The target is a phosphoglycerate/bisphosphoglycerate mutase from Acetobacter orientalis, possibly just one domain of it. The site is a stretch of helices and loops that mixes hydrophobic, polar and charged side chains, and the binder is an 86-residue minibinder.

Target sequence: MNSIKPTPPIRLVCFAAPLPPEVKQGCFPAAEARVSVKNIEEILDYTNHFYAAEHIILAPDVHIDPPPLSAALAPLTEPALHDRCHGLWHGQNLRSVPQEALARYVREEDFAPPEGETGHQFQARISTWLLQATLHGCTLVVARPPVVRALAVHALGGQSTLTHHLDSEPETATILTHHAGHWRVRQYGARV

Starting binder: MERIIKAIKEFDDPEISDEGAELAVKKFLASLFPGVDADQVVIKSASYDSSTDTATVKFEVHGAEVTEHEETFSIFQVVLHHIIVQ

Predicted structure:
Amino acid sequence: MNSIKPTPPIRLVCFAAPLPPEVKQGCFPAAEARVSVKNIEEILDYTNHFYAAEHIILAPDVHIDPPPLSAALAPLTEPALHDRCHGLWHGQNLRSVPQEALARYVREEDFAPPEGETGHQFQARISTWLLQATLHGCTLVVARPPVVRALAVHALGGQSTLTHHLDSEPETATILTHHAGHWRVRQYGARV
Amino acid sequence: MERIIKAIKEFDDPEISDEGAELAVKKFLASLFPGVDADQVVIKSASYDSSTDTATVKFEVHGAEVTEHEETFSIFQVVLHHIIVQ
Repeated sequence: MNSIKPTPPIRLVCFAAPLPPEVKQGCFPAAEARVSVKNIEEILDYTNHFYAAEHIILAPDVHIDPPPLSAALAPLTEPALHDRCHGLWHGQNLRSVPQEALARYVREEDFAPPEGETGHQFQARISTWLLQATLHGCTLVVARPPVVRALAVHALGGQSTLTHHLDSEPETATILTHHAGHWRVRQYGARV
Repeated sequence: MERIIKAIKEFDDPEISDEGAELAVKKFLASLFPGVDADQVVIKSASYDSSTDTATVKFEVHGAEVTEHEETFSIFQVVLHHIIVQ
């Protein structure tokens, strides 16, 4: 796998999917929810202002409907890019979670909801995916907002605590580039 | 707004500034409307019921035209919105 020749640049345009409806109602994301992205051609047009989009990677909890017009851009679903697992808290109203547990969830990177992921585990899963992915050219990644933020945290060389310093706005684009061993954040949280 | 800010500090982040807490409320309120950003939300009045942890907020949304709204919500909806997606 080791190559002597220079590694070509990698470009990720990451689109943060809309919020699930239940989150707007004060509930943790449902376990089986999939959010729809309905404007993929507008997102591709935005992407193409920076780089020619060659691939689409899709989180398993996001759906693109209608699909891309170009068959060459048929999305590939990547299971590792799902949102943070909330375990037994999935779909529950925030009010039904003990306040002390919620405070720990907010503040402690090693706290997990029962059967869920810690903030540290979530960041590690996304970082591991990025380190192991065989990426080339420009890829449009479509995922839930916390996943897009986690990709940016990795690109900045941060740990999960860096999350607290970045907003994760739905329906925004983040552009990450990798060249010569370095990630760069070219753009963070732009409206599309 | 003072009581709502205090509740956000209690249930979310005691280190949050007053301005940050107000912004969290505006982000939550904006999320109720397609395509509305927090800077388009102008809070007119607010009250908080500590026995139920609910807030009632009267606000304007400044889009193509200014519209008036009133929402009653659990403070925990703001907290969840703030920690999950913001």

Nothing here has been assayed: all structures and effects on binding are computed. Each mutant is made from, and compared with, the best design so far, which I'll call the working design. Edits always refer to binder positions.

## Mutant 1: K27H

The predicted effect of K27H on binding is downward. The edit replaces a long, positive lysine on binder helix 2 with a shorter, mostly neutral ring. Neither version can be placed reliably on the target, so there are no contacts to explain the drop. The starting binder remains the working design.

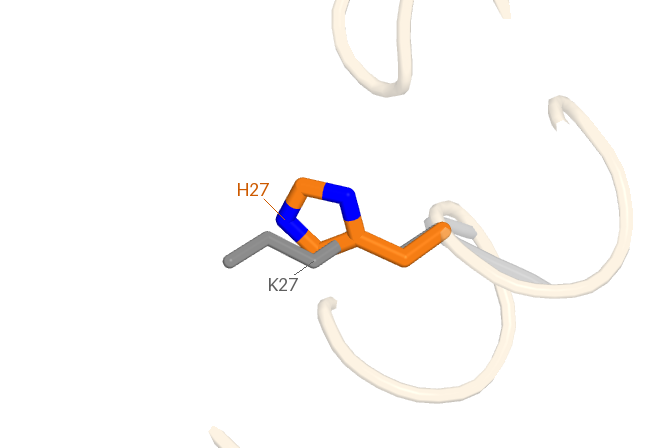
K27H with the old binder overlaid on the new pose, old side chain gray and new one orange; target residues are blue in close-ups, but none is near enough to draw here. The close-ups each come from a single predicted structure, whose polar contacts are dashed; only those that persist from model to model count as bonds in the text.

## Mutant 2: D53G

According to the structural model, D53G leaves binding about the same. It removes an acidic side chain from binder strand 2, and the glycine makes no consistent contact with the target. The aspartate version has no dependable pose to compare with, and the edit is not kept.

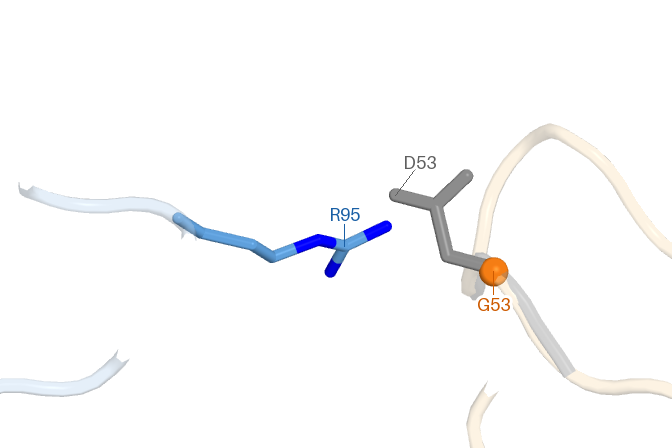
D53G near target Arg95, with the old binder overlaid on the new pose.

## Mutant 3: S31Q

With S31Q, predicted affinity roughly holds. Glutamine reaches farther from binder helix 2 than serine can, resting against target Lys24 and hydrogen bonding to its backbone. The starting binder offers no trustworthy contacts for comparison, but this plausible-looking interaction brings no clear benefit, so Ser31 stays.

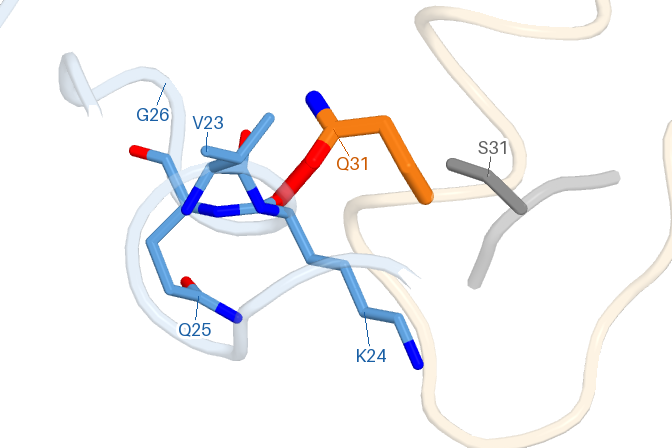
S31Q beside target Val23, Lys24, Gln25 and Gly26.

## Mutant 4: I84Y

I84Y makes this a far stronger binder in the prediction. Where the isoleucine version has no settled pose, Tyr84 on binder helix 3 sits in a pocket formed by target Leu19, Pro20, Val23, Pro29, Asp83, Pro145 and Pro146. It also hydrogen bonds to that aspartate.

Tyrosine seems to suit both sides of this pocket's character. Prolines and aliphatic side chains make good surfaces for an aromatic ring, while the hydroxyl can give the carboxylate a partner. Isoleucine is shorter and has no polar tip. This mutant becomes the working design.

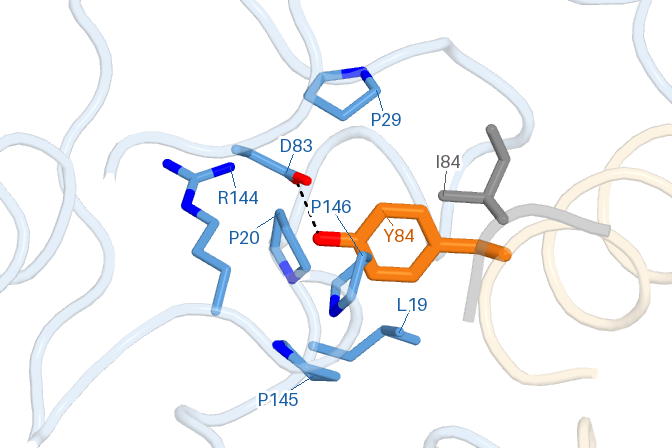
I84Y among target Leu19, Pro20, Pro29, Asp83, Arg144, Pro145 and Pro146.

## Mutant 5: S31R, L80I, Y84E

For S31R, L80I and Y84E together, the direction of predicted binding is sharply downward. In the working design, Ser31 only grazes target Leu19 and Lys24, Leu80 lies against target Val23, Gly26, Cys27 and Phe28, and Tyr84 fills the pocket. The mutant has no reliable pose.

Y84E is the natural suspect, since it would put a negative charge in a largely nonpolar pocket beside target Asp83, but the other edits may contribute. None is kept.

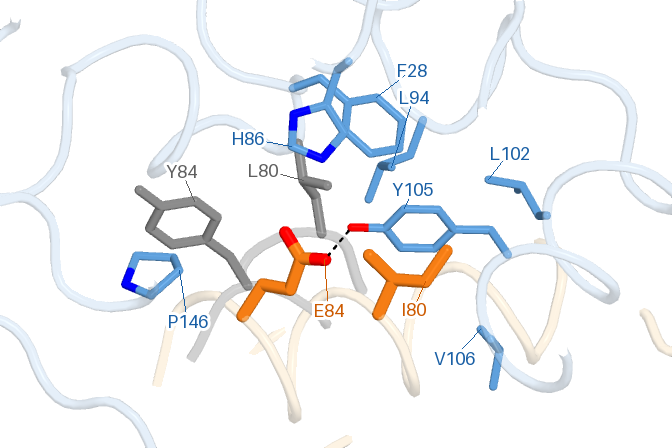
Y84E and L80I with target Phe28, His86, Leu94, Leu102, Tyr105, Val106 and Pro146.

## Mutant 6: Q40D, Y84H, V85R

According to the model, combining Q40D, Y84H and V85R greatly decreases binding. Beforehand, the binder's loop residue Gln40 brushes target Arg191, Tyr84 occupies the pocket, and Val85 shares a backbone hydrogen bond with target Ser168. Afterward, the binder's placement is uncertain. Histidine is aromatic but smaller and more polar than tyrosine, so it may fill the pocket poorly, though its share of the loss can't be separated out. The working design stands.

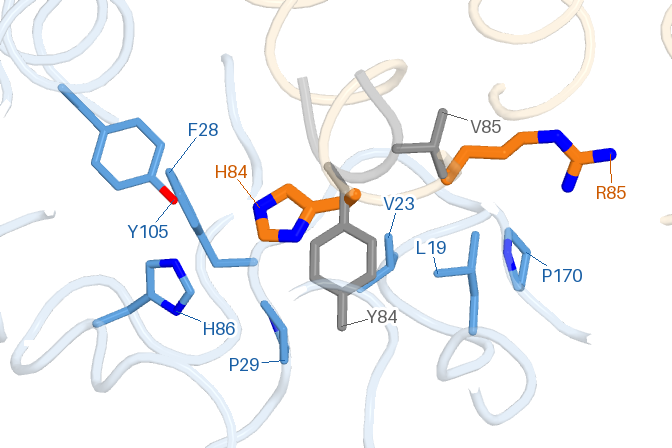
Y84H and V85R with target Leu19, Val23, Phe28, Pro29, His86, Tyr105 and Pro170.

## Mutant 7: F11Y

After F11Y, computed affinity stays about level. Phe11 on binder helix 1 makes only glancing contact with target Gln99 and Leu102. Tyrosine settles more fully against that glutamine, while binder His81 loses its contact with target Leu19. These small shifts may offset each other, and Phe11 is retained.

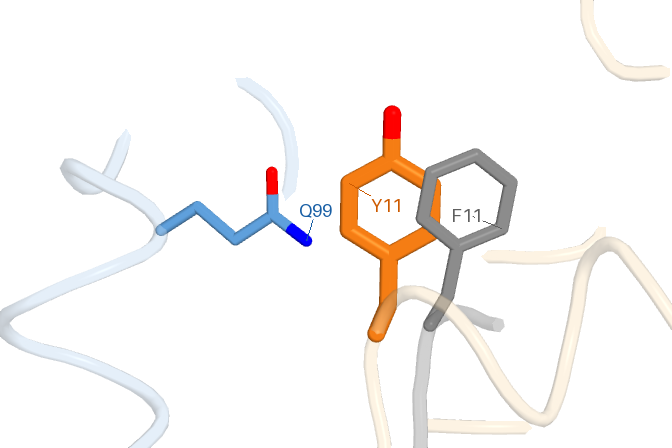
F11Y next to target Gln99.

## Mutant 8: F76Y, Y84I, V85M

F76Y, Y84I and V85M leave a much weaker predicted binder. All sit on binder helix 3, where Phe76 had rested on target Leu94 and Arg95, Tyr84 had filled the pocket, and Val85 had bonded to the backbone of target Ser168. No dependable pose remains. Returning position 84 to isoleucine undoes mutant 4 and could account for much of the loss, so this says little about the other edits. All are dropped.

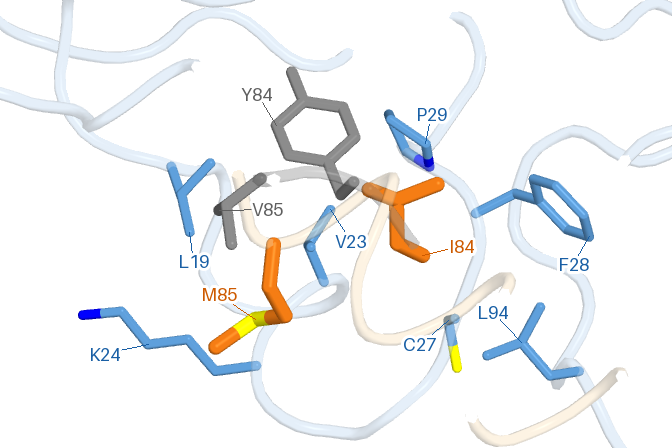
Y84I and V85M with target Leu19, Val23, Lys24, Cys27, Phe28, Pro29 and Leu94.

## Mutant 9: V85R

V85R alone sends predicted binding steeply downward. Arginine keeps valine's backbone hydrogen bond with target Ser168. On the target it also gains a backbone hydrogen bond to Arg149, contact with Ser168 and Pro170, and a salt bridge to Glu169.

The contacts don't explain this result. One possibility is that confining a large, flexible cation near target Arg149 costs more than the salt bridge returns. A busier interface isn't necessarily a better one, and Val85 stays.

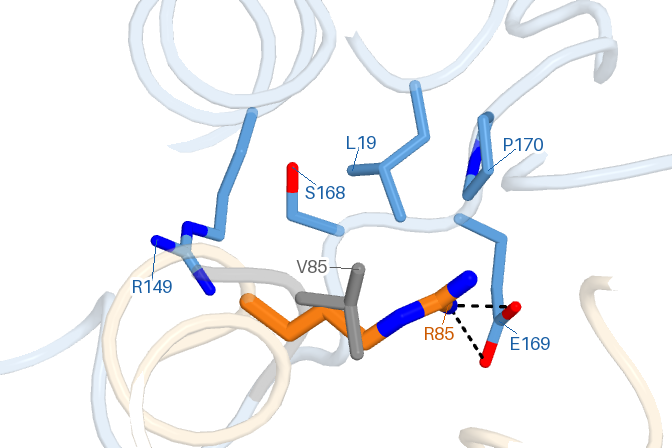
V85R with target Leu19, Arg149, Ser168, Glu169 and Pro170.

## Mutant 10: Y84D

In the structural model, Y84D decreases binding by a large margin. Tyrosine's pocket contacts give way to a binder that can't be placed with confidence, and this time position 84 alone is responsible. Aspartate probably leaves the hydrophobic walls uncovered while bringing a like charge toward target Asp83. The working design keeps Tyr84.

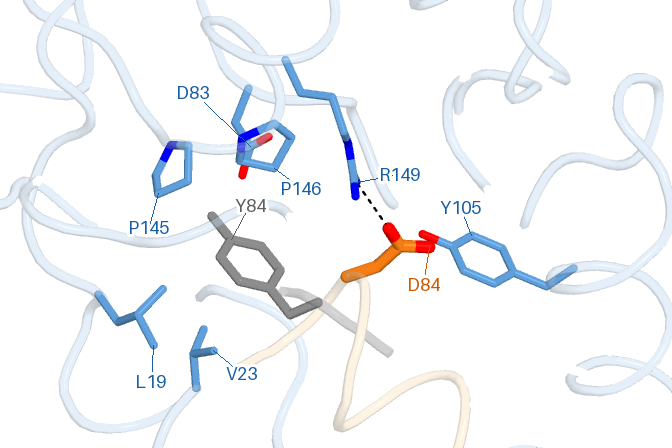
Y84D with target Leu19, Val23, Asp83, Tyr105, Pro145, Pro146 and Arg149.

## Mutant 11: E10H, V79Y, V85R

As a result of E10H, V79Y and V85R, predicted affinity falls sharply. On binder helix 1, His10 preserves glutamate's backbone hydrogen bond to target Gln99. On helix 3, Tyr79 keeps valine's contact with target Leu94 and also reaches Leu102. Binder Arg85 again holds target Ser168 while adding bonds to Arg149 and Glu169.

Since V85R causes a large drop by itself, it is the likeliest cause, and it could mask any effect of the others. Nothing is carried forward.

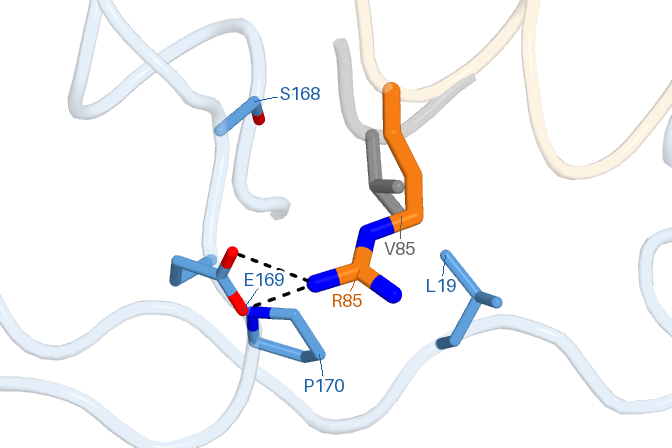
V85R with target Leu19, Ser168, Glu169 and Pro170.

## Mutant 12: Q86G

Q86G is predicted to give a stronger binder. The terminal glutamine had made a backbone hydrogen bond to target Arg149, whereas glycine merely skims target Asp167. The gains appear next door: binder Tyr84 adds a backbone hydrogen bond to target Ser168, and Val85 now leans on target Glu169. Binder His81 loses contact with target Leu19.

A small, flexible last residue may let the end of helix 3 seat better against the target loop. This becomes the working design, carrying I84Y and Q86G.

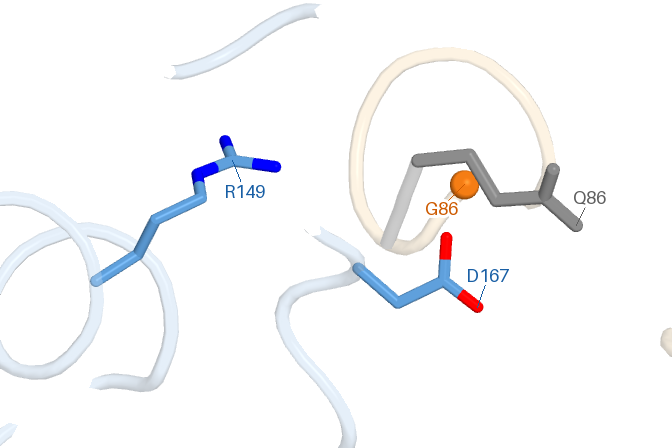
Q86G near target Arg149 and Asp167.

## Mutant 13: D37E, F76H, L80E

Taken together, D37E, F76H and L80E move computed binding downward. The binder's loop position 37 keeps its salt bridge to target Arg191, and position 76 still meets target Leu94 and Arg95. Glu80 stays against target Val23, Gly26 and Cys27, trading Phe28 for Leu94. Elsewhere, binder Phe11 reaches target Leu94 and takes over from Glu10 in bonding to target Gln99, while binder Gly35 loses its backbone hydrogen bond to target Arg191.

A carboxylate on a mostly nonpolar patch is a plausible cost, but no edit is isolated. The set is dropped.

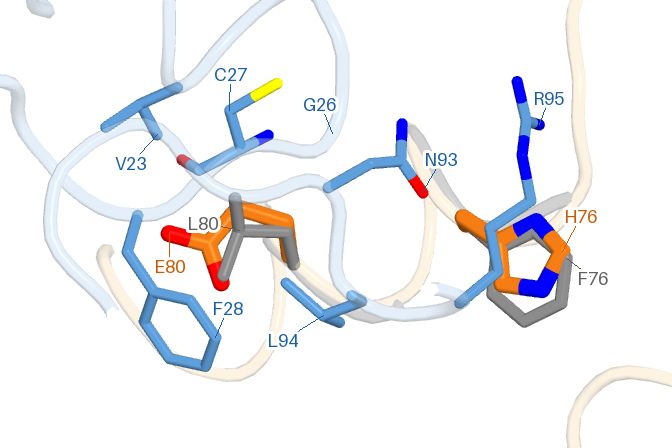
L80E and F76H with target Val23, Gly26, Cys27, Phe28, Asn93, Leu94 and Arg95.

## Mutant 14: Y84I

According to the model, Y84I decreases binding. Isoleucine keeps the backbone hydrogen bond to target Ser168 and still touches Val23, but loses the target's Leu19, Pro20, Pro145 and Pro146, along with the hydrogen bond to Asp83. Binder Val85 picks up target Leu19, and binder Gly35 loses its bond to target Arg191. The backbone can apparently stay docked while the shorter side chain leaves the pocket underfilled. Tyr84 stays.

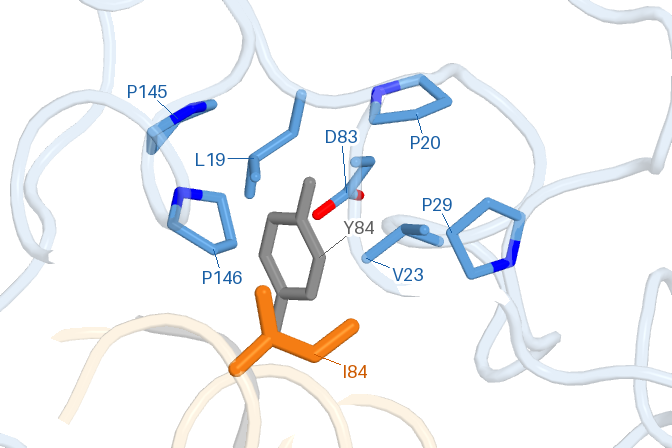
Y84I among target Leu19, Pro20, Val23, Pro29, Asp83, Pro145 and Pro146.

## Mutant 15: D12G, D53F, L80A

As a result of D12G, D53F and L80A, predicted affinity increases. On binder helix 1, Asp12 had no stable contact, and glycine lightly touches target Leu102, Ala103 and Val106. Phe53 gives up aspartate's salt bridge to target Arg95 but still lies against it, as aromatic rings often do with arginine. Ala80 keeps leucine's contacts with target Val23 and Gly26, exchanging Cys27 and Phe28 for Leu94.

The loop after helix 1 also gains contacts, with binder Asp13, Pro14 and Glu15 meeting target Val106, Ala103 and Arg107, respectively. Smaller residues at 12 and 80 may allow a closer fit, but the credit belongs to the set. All three edits join the working design.

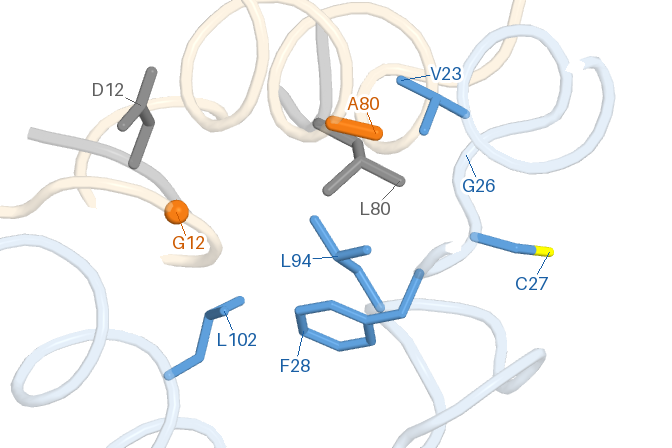
L80A and D12G with target Val23, Gly26, Cys27, Phe28, Leu94 and Leu102.

## Mutant 16: E15W, V79I, V85H

E15W, V79I and V85H leave a binder that is expected to be weaker. Trp15 still touches target Arg107 but lacks glutamate's salt bridge and backbone hydrogen bond, and binder Asp13 loses its own salt bridge to that arginine. Ile79 meets target Leu94 as valine did. His85 retains backbone bonds to target Arg149 and Ser168 but loses contact with Glu169, while binder Tyr84's backbone bond shifts from target Ser168 to Arg149.

Either the lost charge pairing or a bulkier residue at 85 could be responsible. The working design is unchanged.

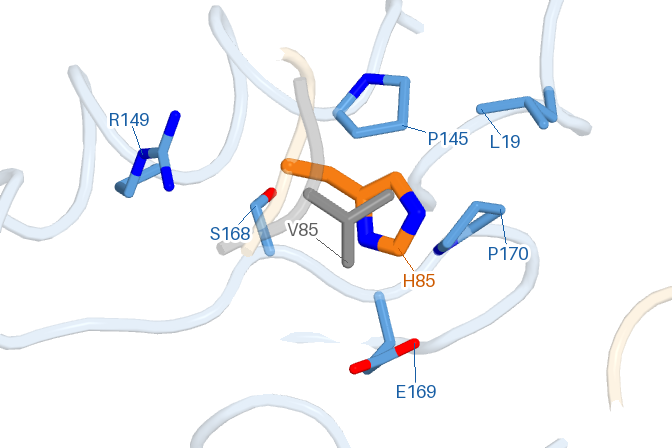
V85H with target Leu19, Pro145, Arg149, Ser168, Glu169 and Pro170.

## Mutant 17: E15Q

For E15Q, predicted binding shows essentially no movement. Glutamine keeps glutamate's backbone hydrogen bond and close contact with target Arg107, giving up the salt bridge. The charge at binder position 15 therefore looks dispensable, and its loss alone probably doesn't explain mutant 16. With no clear gain, Glu15 stays.

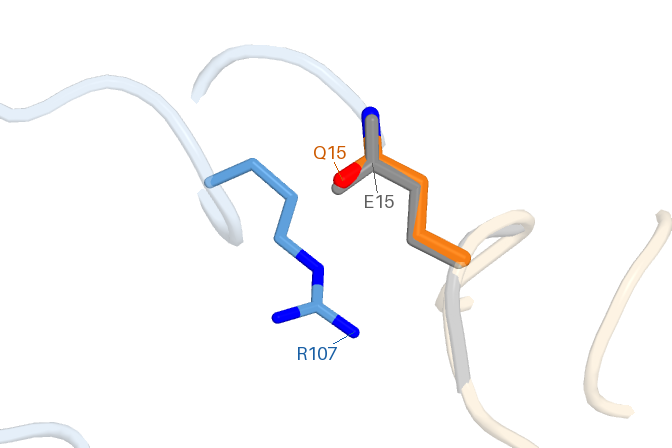
E15Q beside target Arg107.

## What the target wants

The best design overall is mutant 15, predicted to bind far better than the start and with a confidently modelled interface. It carries D12G, D53F, L80A, I84Y and Q86G.

Final binder: MERIIKAIKEFGDPEISDEGAELAVKKFLASLFPGVDADQVVIKSASYDSSTFTATVKFEVHGAEVTEHEETFSIFQVVAHHIYVG

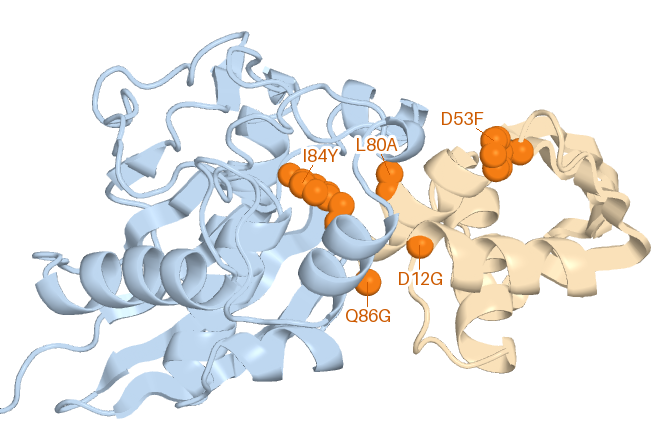
The final complex, with the target pale blue, the binder pale orange and side chains that differ from the start as orange spheres.

Above all, the predictions favor tyrosine at binder position 84, with its ring in the proline-rich pocket and a hydrogen bond to target Asp83. Next to it they favor a compact valine at 85, whose backbone bonds to target Ser168 and Arg149, and glycine at 86.

The rest of helix 3 supplies mostly nonpolar surface. Binder Phe76, Val79 and Ala80 gather around target Leu94, and binder Ile83 meets target Tyr105 and Val106. Small residues at 12 and 80 with phenylalanine at 53 are favored as a group. Salt bridges link binder Asp13 and Glu15 to target Arg107, Lys27 to target Asp167, and Asp37 to target Arg191, although neutral glutamine does about as well at 15.

The predictions argue most clearly against aspartate or isoleucine at 84 and arginine at 85, and histidine at 27 is disfavored in the starting background. Glutamate at 80 or 84 and histidine at 84 or 85 also look risky, though that evidence comes only from combined edits.